Q: The target is a bacterial stress-response A/B barrel domain-containing protein.

Target sequence: MIRHILLIAFKAGTQADDIAAVRAAFLDIPARVNGVVAVEWGQNDSPWGRAEGFTHSVLMTFADEAARQRYLPHPDHEALKAIFRPVLDRIIVLDYTLQAKDAVSL

Starting antibody Fv, numbered sequentially along each chain: VH: EVTLKESGPALVKPTQTLTLTCTFSGFSSDSTLFVVGWIRQPPGKALEWLANILGGDMKVYNPSLKNRLTISKDTSKNQVVLTMTNMDPVDTATYYCARLFSFDKEVWGQGTMVTVSS VL: DIQMTQSPSSLSASVGDRVTITCLASEDIDDDLAWYQQKPGKAPKLLIYAASYLQSGVPSRFSGSGSGTDYTLTISSLQPEDFATYYCQQDKSPPWTFGGGTKVEIK

Folding the sequences together gives this model.
């Protein structure tokens, strides 16, 4: 399992309907790209005052490295980027491979 | 099979509004990953991107032309429409519509030549 | 706006030659670069996307390489049908800008 984490800041003046279109495109990815097993979308509601202007996050999970490699050049990933980049101000991307020793499930 | 075809006037007078229609088949305008755009090419010159219409009816315009362009889609007719106001002789070009950023199935229309003159 | 500078603007080559075309972006485009082929009177045809990924149905003699701001299209053994104009395009951020083109002519 590989976690692919995006922190997103949209351009000033981005319309709510445009943000909704970006959300819908991200959430559709698991149905279109083999090996993308989960996508989560969240609006930042942190009370800590440390958001640094990031308003949204996407958490994507790949089954394995082969799935991540299929995603990178995948046509539907390219289409997704064409949808969100026009409204994107800043992005931070963090990936990690999940190790059984680094997780606790309740 | 994916196809796109441009239609509109071949001749436009300066100051008039150009309306171009892209009629497509073989894919849905209801997709969240829908991307159709307009690109023009003046005779003997480089390509210039004009506008996209995207999933969720999101619209993106070339900033140099944004006050002159309007893009829309008609899902029931499988059409994308581009309107460009205040045409000038420098706007003489071949205008293409294309299904963009679907790289396994990117398809361009054949283009339509639009001449702007008195 | 991200500016794309292609070189050369034209070249003459013979069938069987190796041809290279370069494209320089005005800022890092993170491999978000496409290469198009256009023949006279025809629409552009996508050859390569994401800098190095070959579009389906494109012959393997075409390849793309590069990173950051510097990108290259290579035709390993030029064929008669490859005489055309080639364009790069960045798709990192709008406006989606094209290079000025490289015309490949028969020698």
């Amino acid at each position: 399992m590989i976690r692919h984490i995006l922190l997103i800041a949209f351009k000033a003046g981005t319309q709510a309907d445009d943000i909704a279109a970006v959300r819908a495109a991200f959430l559709d990815i698991p149905a279109r790209v083999n090996g993308v097993v989960a996508v989560e979308w969240g609006q930042n509601d942190s009370p800590w005052g440390r958001a640094e202007g990031f308003t949204h996050s996407v958490l994507m999970t790949f089954a394995d490295e082969a799935a991540r490699q299929r995603y990178l050049p995948h046509p539907d990933h390219e289409a997704l980027k064409a949808i969100f980049r026009p409204v994107l101000d800043r992005i931070i991307v963090l990936d990690y491979t999940l190790q059984a020793k680094d997780a606790v499930s309740l | 099979e994916v196809t796109l075809k441009e239609s509109g006037p071949a001749l436009v007078k300066p100051t008039q509004t150009l309306t171009l229609t892209c009629t497509f088949s073989g894919f849905s305008s209801d997709s969240t990953l829908f991307v159709v755009g307009w690109i023009r090419q003046p005779p003997g010159k480089a390509l210039e991107w004009l506008a996209n219409i995207l999933g969720g009816d999101m619209k993106v315009y070339n900033p140099s032309l944004k006050n002159r362009l309007t893009i829309s889609k008609d899902t029931s007719k499988n059409q994308v429409v581009l309107t460009m106001t205040n045409m000038d002789p420098v706007d003489t070009a071949t205008y293409y519509c294309a299904r963009l950023f679907s790289f396994d199935k990117e398809v361009w229309g054949q283009g339509t030549m639009v001449t702007v003159s008195s | 706006d991200i500016q794309m500078t292609q070189s050369p603007s034209s070249l003459s080559a013979s069938v069987g030659d190796r041809v290279t075309i370069t494209c320089l972006a005005s800022e890092d485009i993170d491999d978000d670069l496409a290469w198009y082929q256009q023949k006279p009177g025809k629409a552009p045809k996508l050859l390569i996307y994401a800098a190095s990924y070959l579009q389906s149905g494109v012959p393997s003699r075409f390849s793309g390489s590069g990173s950051g701001t510097d990108y290259t299209l290579t035709i390993s053994s030029l064929q008669p049908e490859d005489f055309a104009t080639y364009y790069c395009q960045q798709d990192k951020s709008p406006p989606w800008t094209f290079g000025g083109g490289t015309k490949v002519e028969i020698k």

A: All structures and outcomes here are computed predictions, not laboratory measurements.

Q: What happens on changing VH leucine 33 to asparagine?

A: The leucine rests against target Ala25, Arg32, Asp76 and Leu80. The replacement is predicted to destabilize the complex greatly. No reliable pose emerges, perhaps because a small polar amide suits this partly hydrophobic patch poorly.

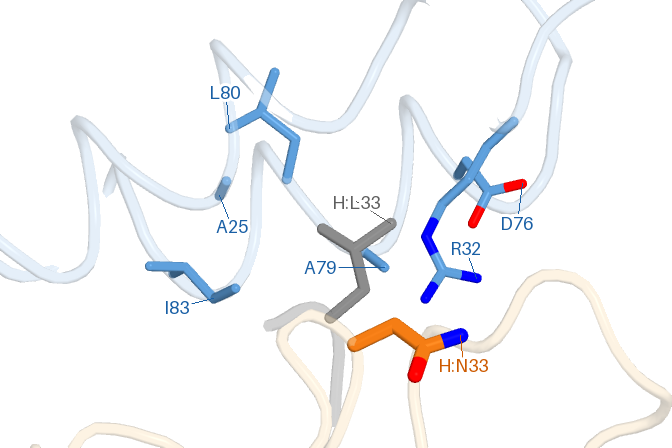
VH leucine 33 to asparagine (old side chain gray, new orange), with target residues including Ala25, Arg32, Asp76 and Leu80 in blue. Here and below, any dashes link polar atoms that lie close in one sampled model; a bond that most other predictions lack is treated as absent in the text.

Q: What about VL tyrosine 53 to leucine?

A: The tyrosine lies against target Pro73. This mutant is predicted to be very harmful, leaving the antibody's placement uncertain. Aromatic rings stack well on proline, and a branched leucine may not reproduce that fit.

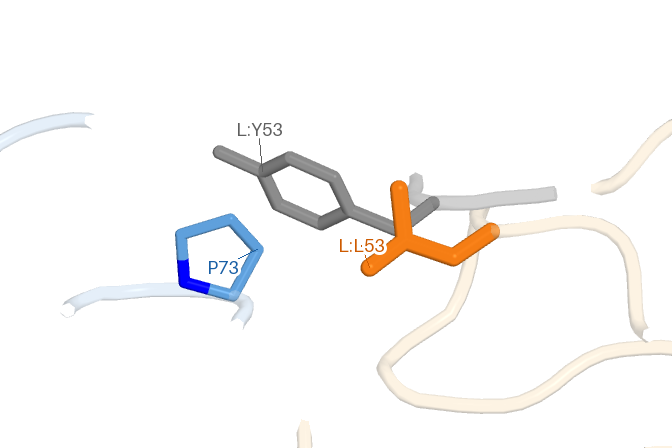
VL tyrosine 53 to leucine, beside target Pro73.

Q: And VH threonine 32 to histidine?

A: The threonine touches target Ala24 and hydrogen-bonds to Asp28. Strong destabilization is predicted, with no dependable structure. The bulkier ring probably cannot make the hydroxyl's bond in the same space.

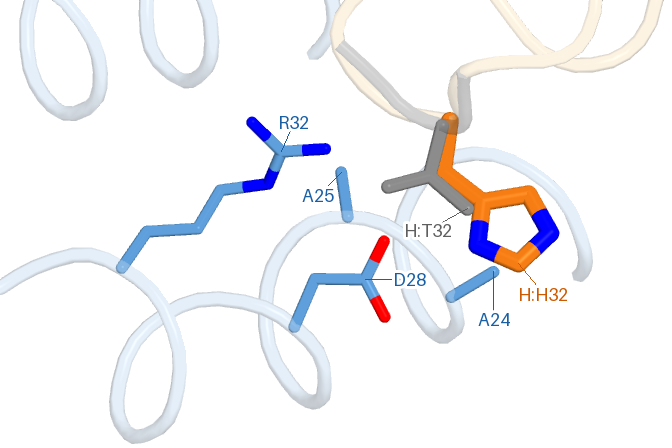
VH threonine 32 to histidine, near target Ala24 and Asp28.

Q: Suppose VH methionine 58 to valine comes with VL aspartate 32 to glutamate?

A: The methionine contacts target Asp18 and Ile83. The aspartate forms salt bridges with target Lys81 and Arg85, close to the like-charged Glu78. The pair is predicted to be very harmful and gives no trustworthy pose. Both replacements alter side-chain reach, and either could be responsible.

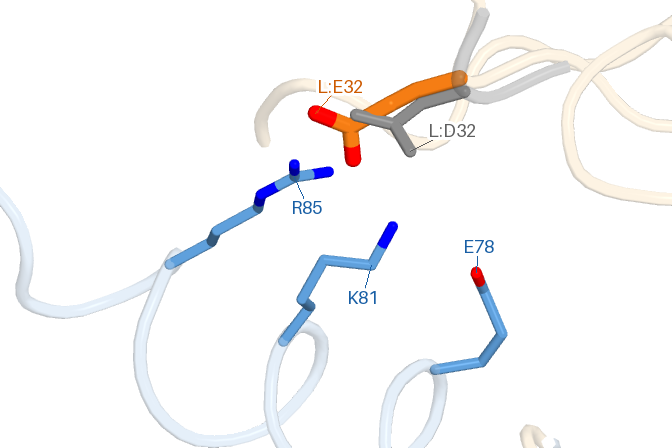
VL aspartate 32 to glutamate, laid onto the earlier pose, with target Glu78, Lys81 and Arg85.

Q: How does VL aspartate 32 to proline fare alone?

A: Replacing that same partner of target Lys81 and Arg85 is predicted to destabilize the complex severely. No convincing arrangement is found, plausibly because proline removes the charge and constrains the backbone.

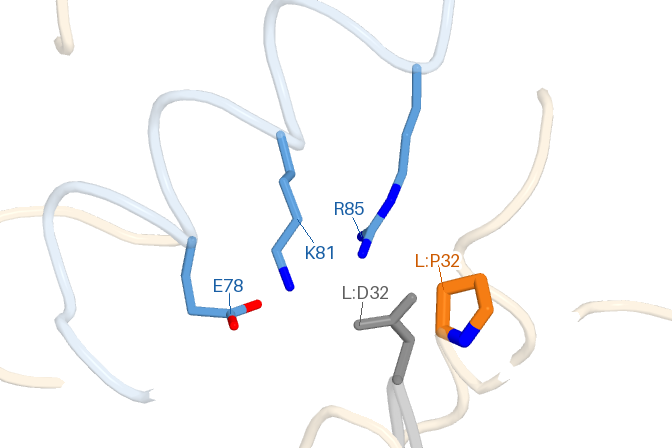
VL aspartate 32 to proline, near target Glu78, Lys81 and Arg85.

Q: What does VL aspartate 91 to tyrosine do?

A: This aspartate makes a backbone hydrogen bond to target Arg85 and sits near Glu78. The replacement is predicted to stabilize the complex greatly, and the mutant succeeds the starting design as the baseline. Tyrosine hydrogen-bonds to target Glu78, probably turning repulsion into attraction. Elsewhere, VH Thr32 gains a hydrogen bond to target Arg32, while VH Leu33 loses some packing.

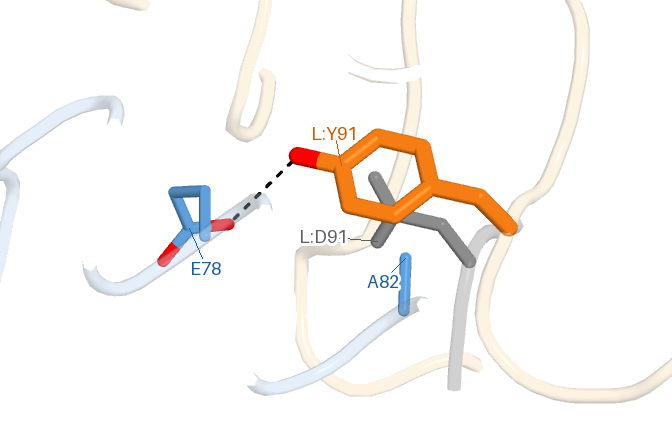
VL aspartate 91 to tyrosine, with target Glu78 and Ala82.

Q: And VL tyrosine 91 to arginine?

A: The tyrosine's hydrogen-bond partner is target Glu78. Arginine is predicted to be harmful, so tyrosine stays. Rather than pairing with the glutamate, it only grazes target Arg85. A neutral ring may suit this spot of mixed charges better than either an acid or a base.

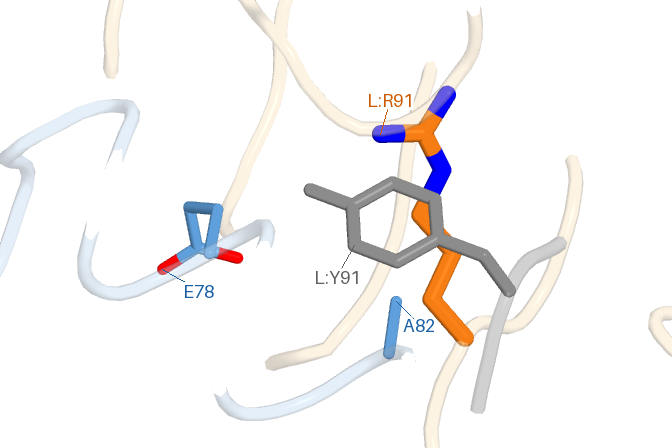
VL tyrosine 91 to arginine, with target Glu78 and Ala82.

Q: What follows from VH glycine 56 to asparagine?

A: The glycine just brushes target Asp17 and Ala21. The prediction is a large destabilization. Asparagine hydrogen-bonds to the backbone of target Asp17 and meets Ala21, but VH Thr32 loses its bond to target Arg32, and VH Phe103 leaves target Pro75. Accommodating a side chain here may shift the other loops.

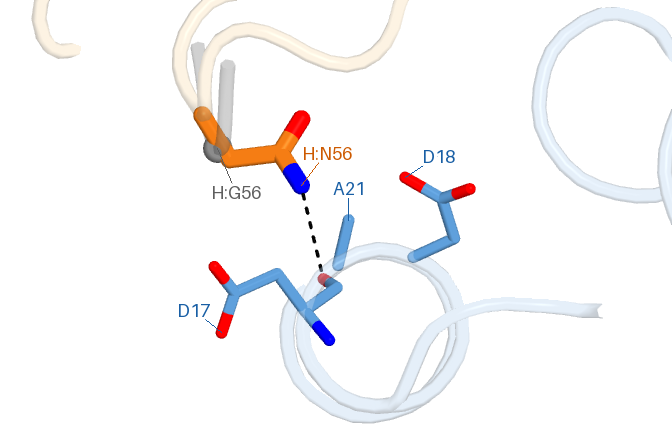
VH glycine 56 to asparagine, near target Asp17, Asp18 and Ala21.

Q: How about VL tyrosine 49 to asparagine?

A: In the baseline, this framework tyrosine leans on target Pro75 and Glu78. Replacing it is predicted to be very harmful. The docking becomes uncertain, possibly because asparagine is too small to cover that surface.

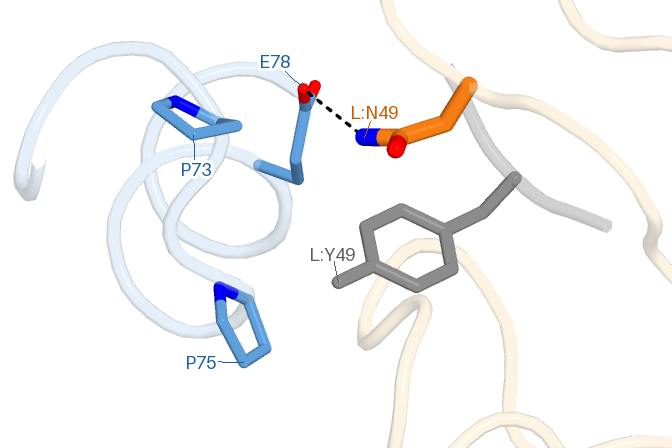
VL tyrosine 49 to asparagine, with target Pro73, Pro75 and Glu78.

Q: And VL aspartate 32 to tyrosine?

A: The aspartate still bridges target Lys81 and Arg85. Tyrosine is predicted to destabilize the complex sharply, and no credible pose results. As with proline, losing the salt bridges is a likely cause.

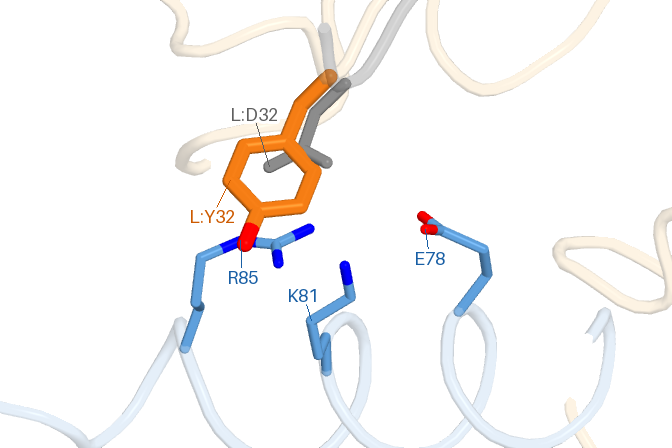
VL aspartate 32 to tyrosine, near target Glu78, Lys81 and Arg85.

Q: What is the effect of VH phenylalanine 103 to methionine?

A: The ring sits on target Pro75 and Glu78. The replacement is predicted to be harmful. Methionine contacts target His74 instead, and VH Thr32 loses packing and its bond to target Arg32. A flexible chain may position the loop less well than a rigid ring.

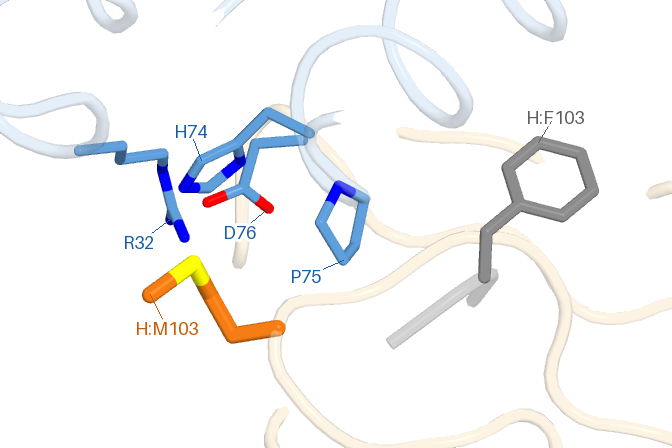
VH phenylalanine 103 to methionine, with the old binder laid onto the new pose, near target His74 and Pro75.

Q: What if VH glycine 55 to proline accompanies VH phenylalanine 101 to glycine?

A: The glycine has no consistent target contact, while the phenylalanine touches target Ala79 and Ala82. Together the replacements are predicted to be helpful, and both enter the baseline. VH Pro55 settles against target Ile83, VH Gly101 only skims the surface, and VH Ser102 gains packing on target Pro75 and a hydrogen bond to Asp76. VL Tyr91 trades its bond to target Glu78 for a backbone bond to Arg85. New packing or a freer loop could explain the gain, but neither replacement can be credited alone.

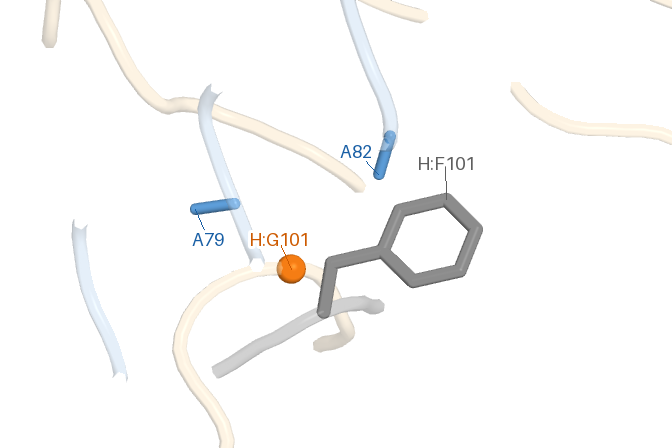
VH phenylalanine 101 to glycine, beside target Ala79 and Ala82.

Q: How do VH leucine 33 to tyrosine and VL tryptophan 96 to arginine fare together?

A: The leucine now contacts target Arg32, Asp76, Ala79 and Ile83, and the tryptophan meets target Pro86. This mutant is predicted to destabilize the complex. Tyrosine packs more widely and hydrogen-bonds to the backbone of target Ala25, but arginine scarcely reaches target Ala82. VH Ser31 and Thr32 lose their bonds to target Arg32 and Asp28, respectively. Crowding of those neighbors or loss of the tryptophan may outweigh the added contacts.

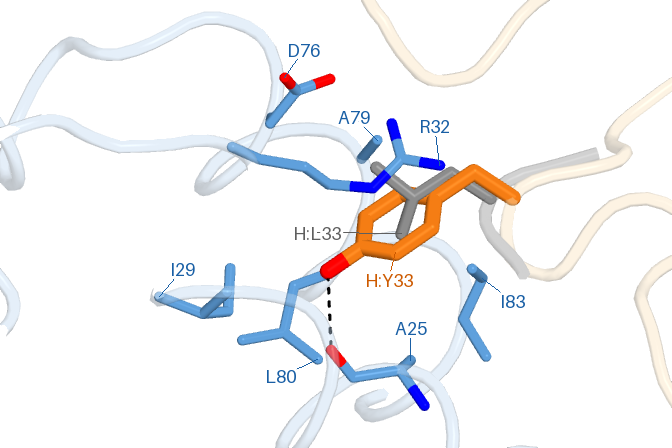
VH leucine 33 to tyrosine, among target Ala25, Arg32, Asp76 and Ile83.

Q: And VH leucine 54 to arginine with VL proline 94 to leucine?

A: The old residues touch target Ile83 and Pro86, respectively. The combination is predicted to be very harmful, with no reliable structure to inspect. A charge beside hydrophobic Ile83 could be costly, though the two effects cannot be separated.

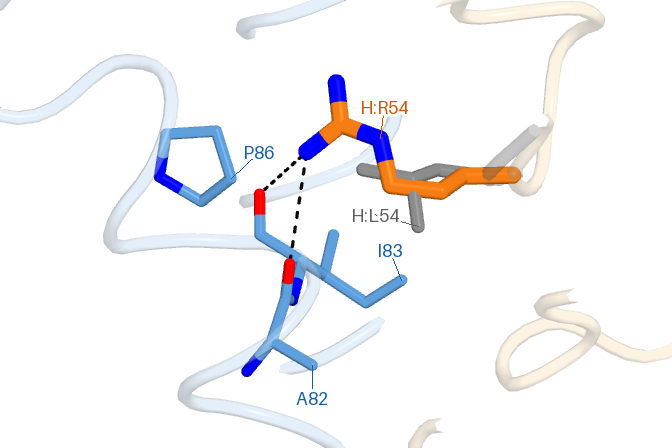
VH leucine 54 to arginine, near target Ala82, Ile83 and Pro86.

Q: What about VH lysine 105 to phenylalanine plus VL aspartate 32 to threonine?

A: The lysine lightly touches target Asp76, and the aspartate pairs with target Lys81 and Arg85. Severe destabilization is predicted, and the pose is unresolved. Lost salt bridges would fit the earlier mutants, but the phenylalanine may contribute too.

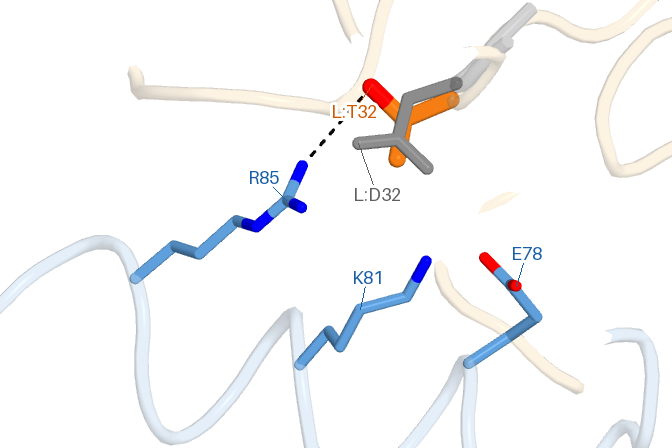
VL aspartate 32 to threonine, near target Glu78, Lys81 and Arg85.

Q: What does VH aspartate 104 to serine do?

A: The aspartate rests on target Pro75, near the like-charged Asp76. Serine is predicted to be harmful. It keeps the proline contact, but VH Lys105 now lies near target Arg32, which loses its bond to VH Thr32. The aspartate may help balance those positive charges.

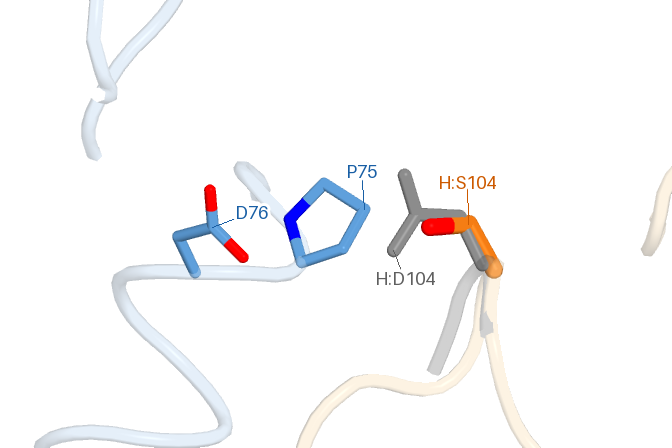
VH aspartate 104 to serine, beside target Pro75 and Asp76.

Q: And VH glycine 101 to asparagine with VH phenylalanine 103 to arginine?

A: The glycine grazes target Pro75, Glu78 and Ala79, and the phenylalanine lies on Glu78. The pair is predicted to destabilize the complex greatly. Asparagine makes a backbone-to-backbone hydrogen bond with target Ala79 and arginine retains the Glu78 contact, but VH Thr32 and Ser102 lose contacts. Either replacement might pull the loops out of position.

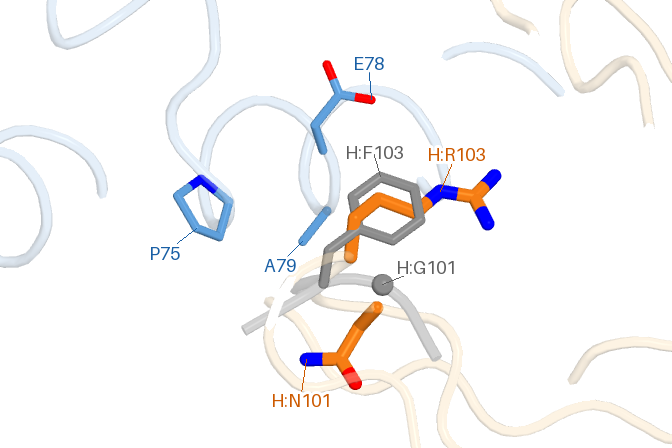
VH phenylalanine 103 to arginine and glycine 101 to asparagine, with target Pro75, Glu78 and Ala79.

Q: How does VL proline 94 to tyrosine fare?

A: The proline sits against target Pro86. Tyrosine is predicted to stabilize the complex and joins the baseline. It keeps that contact and hydrogen-bonds to the backbone of target Ala82, while VH Met58 also reaches target Pro86. Adding a bond without sacrificing packing probably explains the benefit.

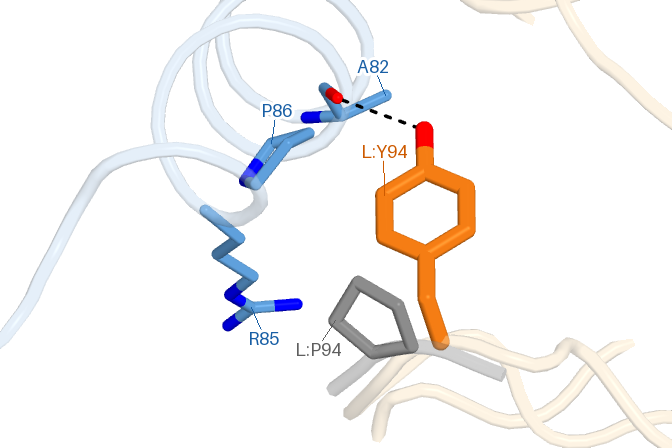
VL proline 94 to tyrosine, with target Ala82, Arg85 and Pro86.

Q: Which design is best overall?

A: It combines VH glycine 55 to proline, VH phenylalanine 101 to glycine, VL aspartate 91 to tyrosine and VL proline 94 to tyrosine. These are predicted to stabilize the complex greatly relative to the start, with a confidently modelled interface.

Its sequence: VH: EVTLKESGPALVKPTQTLTLTCTFSGFSSDSTLFVVGWIRQPPGKALEWLANILPGDMKVYNPSLKNRLTISKDTSKNQVVLTMTNMDPVDTATYYCARLGSFDKEVWGQGTMVTVSS VL: DIQMTQSPSSLSASVGDRVTITCLASEDIDDDLAWYQQKPGKAPKLLIYAASYLQSGVPSRFSGSGSGTDYTLTISSLQPEDFATYYCQQYKSYPWTFGGGTKVEIK

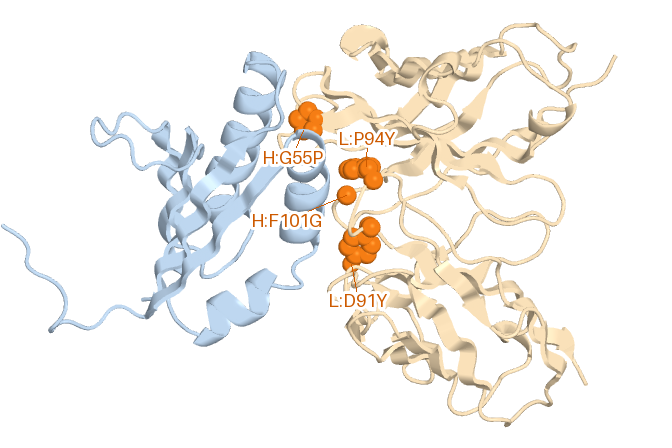
The whole final complex, with the target pale blue, the binder pale orange and side chains that differ from the start as orange spheres.

Q: What does this target want from a binder?

A: On VL, the predictions favor Asp32 facing target Lys81 and Arg85, neutral Tyr91 beside target Glu78, and the rings of Tyr49, Tyr53 and Tyr94 against the target's prolines.

On VH, they favor small, hydrogen-bonding Thr32 at target Asp28 and Arg32, and nonpolar Leu33 and probably Leu54 around target Ile83. VH Pro55 and Gly101 are favored as a pair, along with aromatic Phe103 and acidic Asp104.

They disfavor either charge at VL position 91, loss of the VL Asp32 salt bridges, removal of the tyrosine rings, and added bulk at VH Thr32 or Gly56. A new contact is worth judging by what it displaces elsewhere.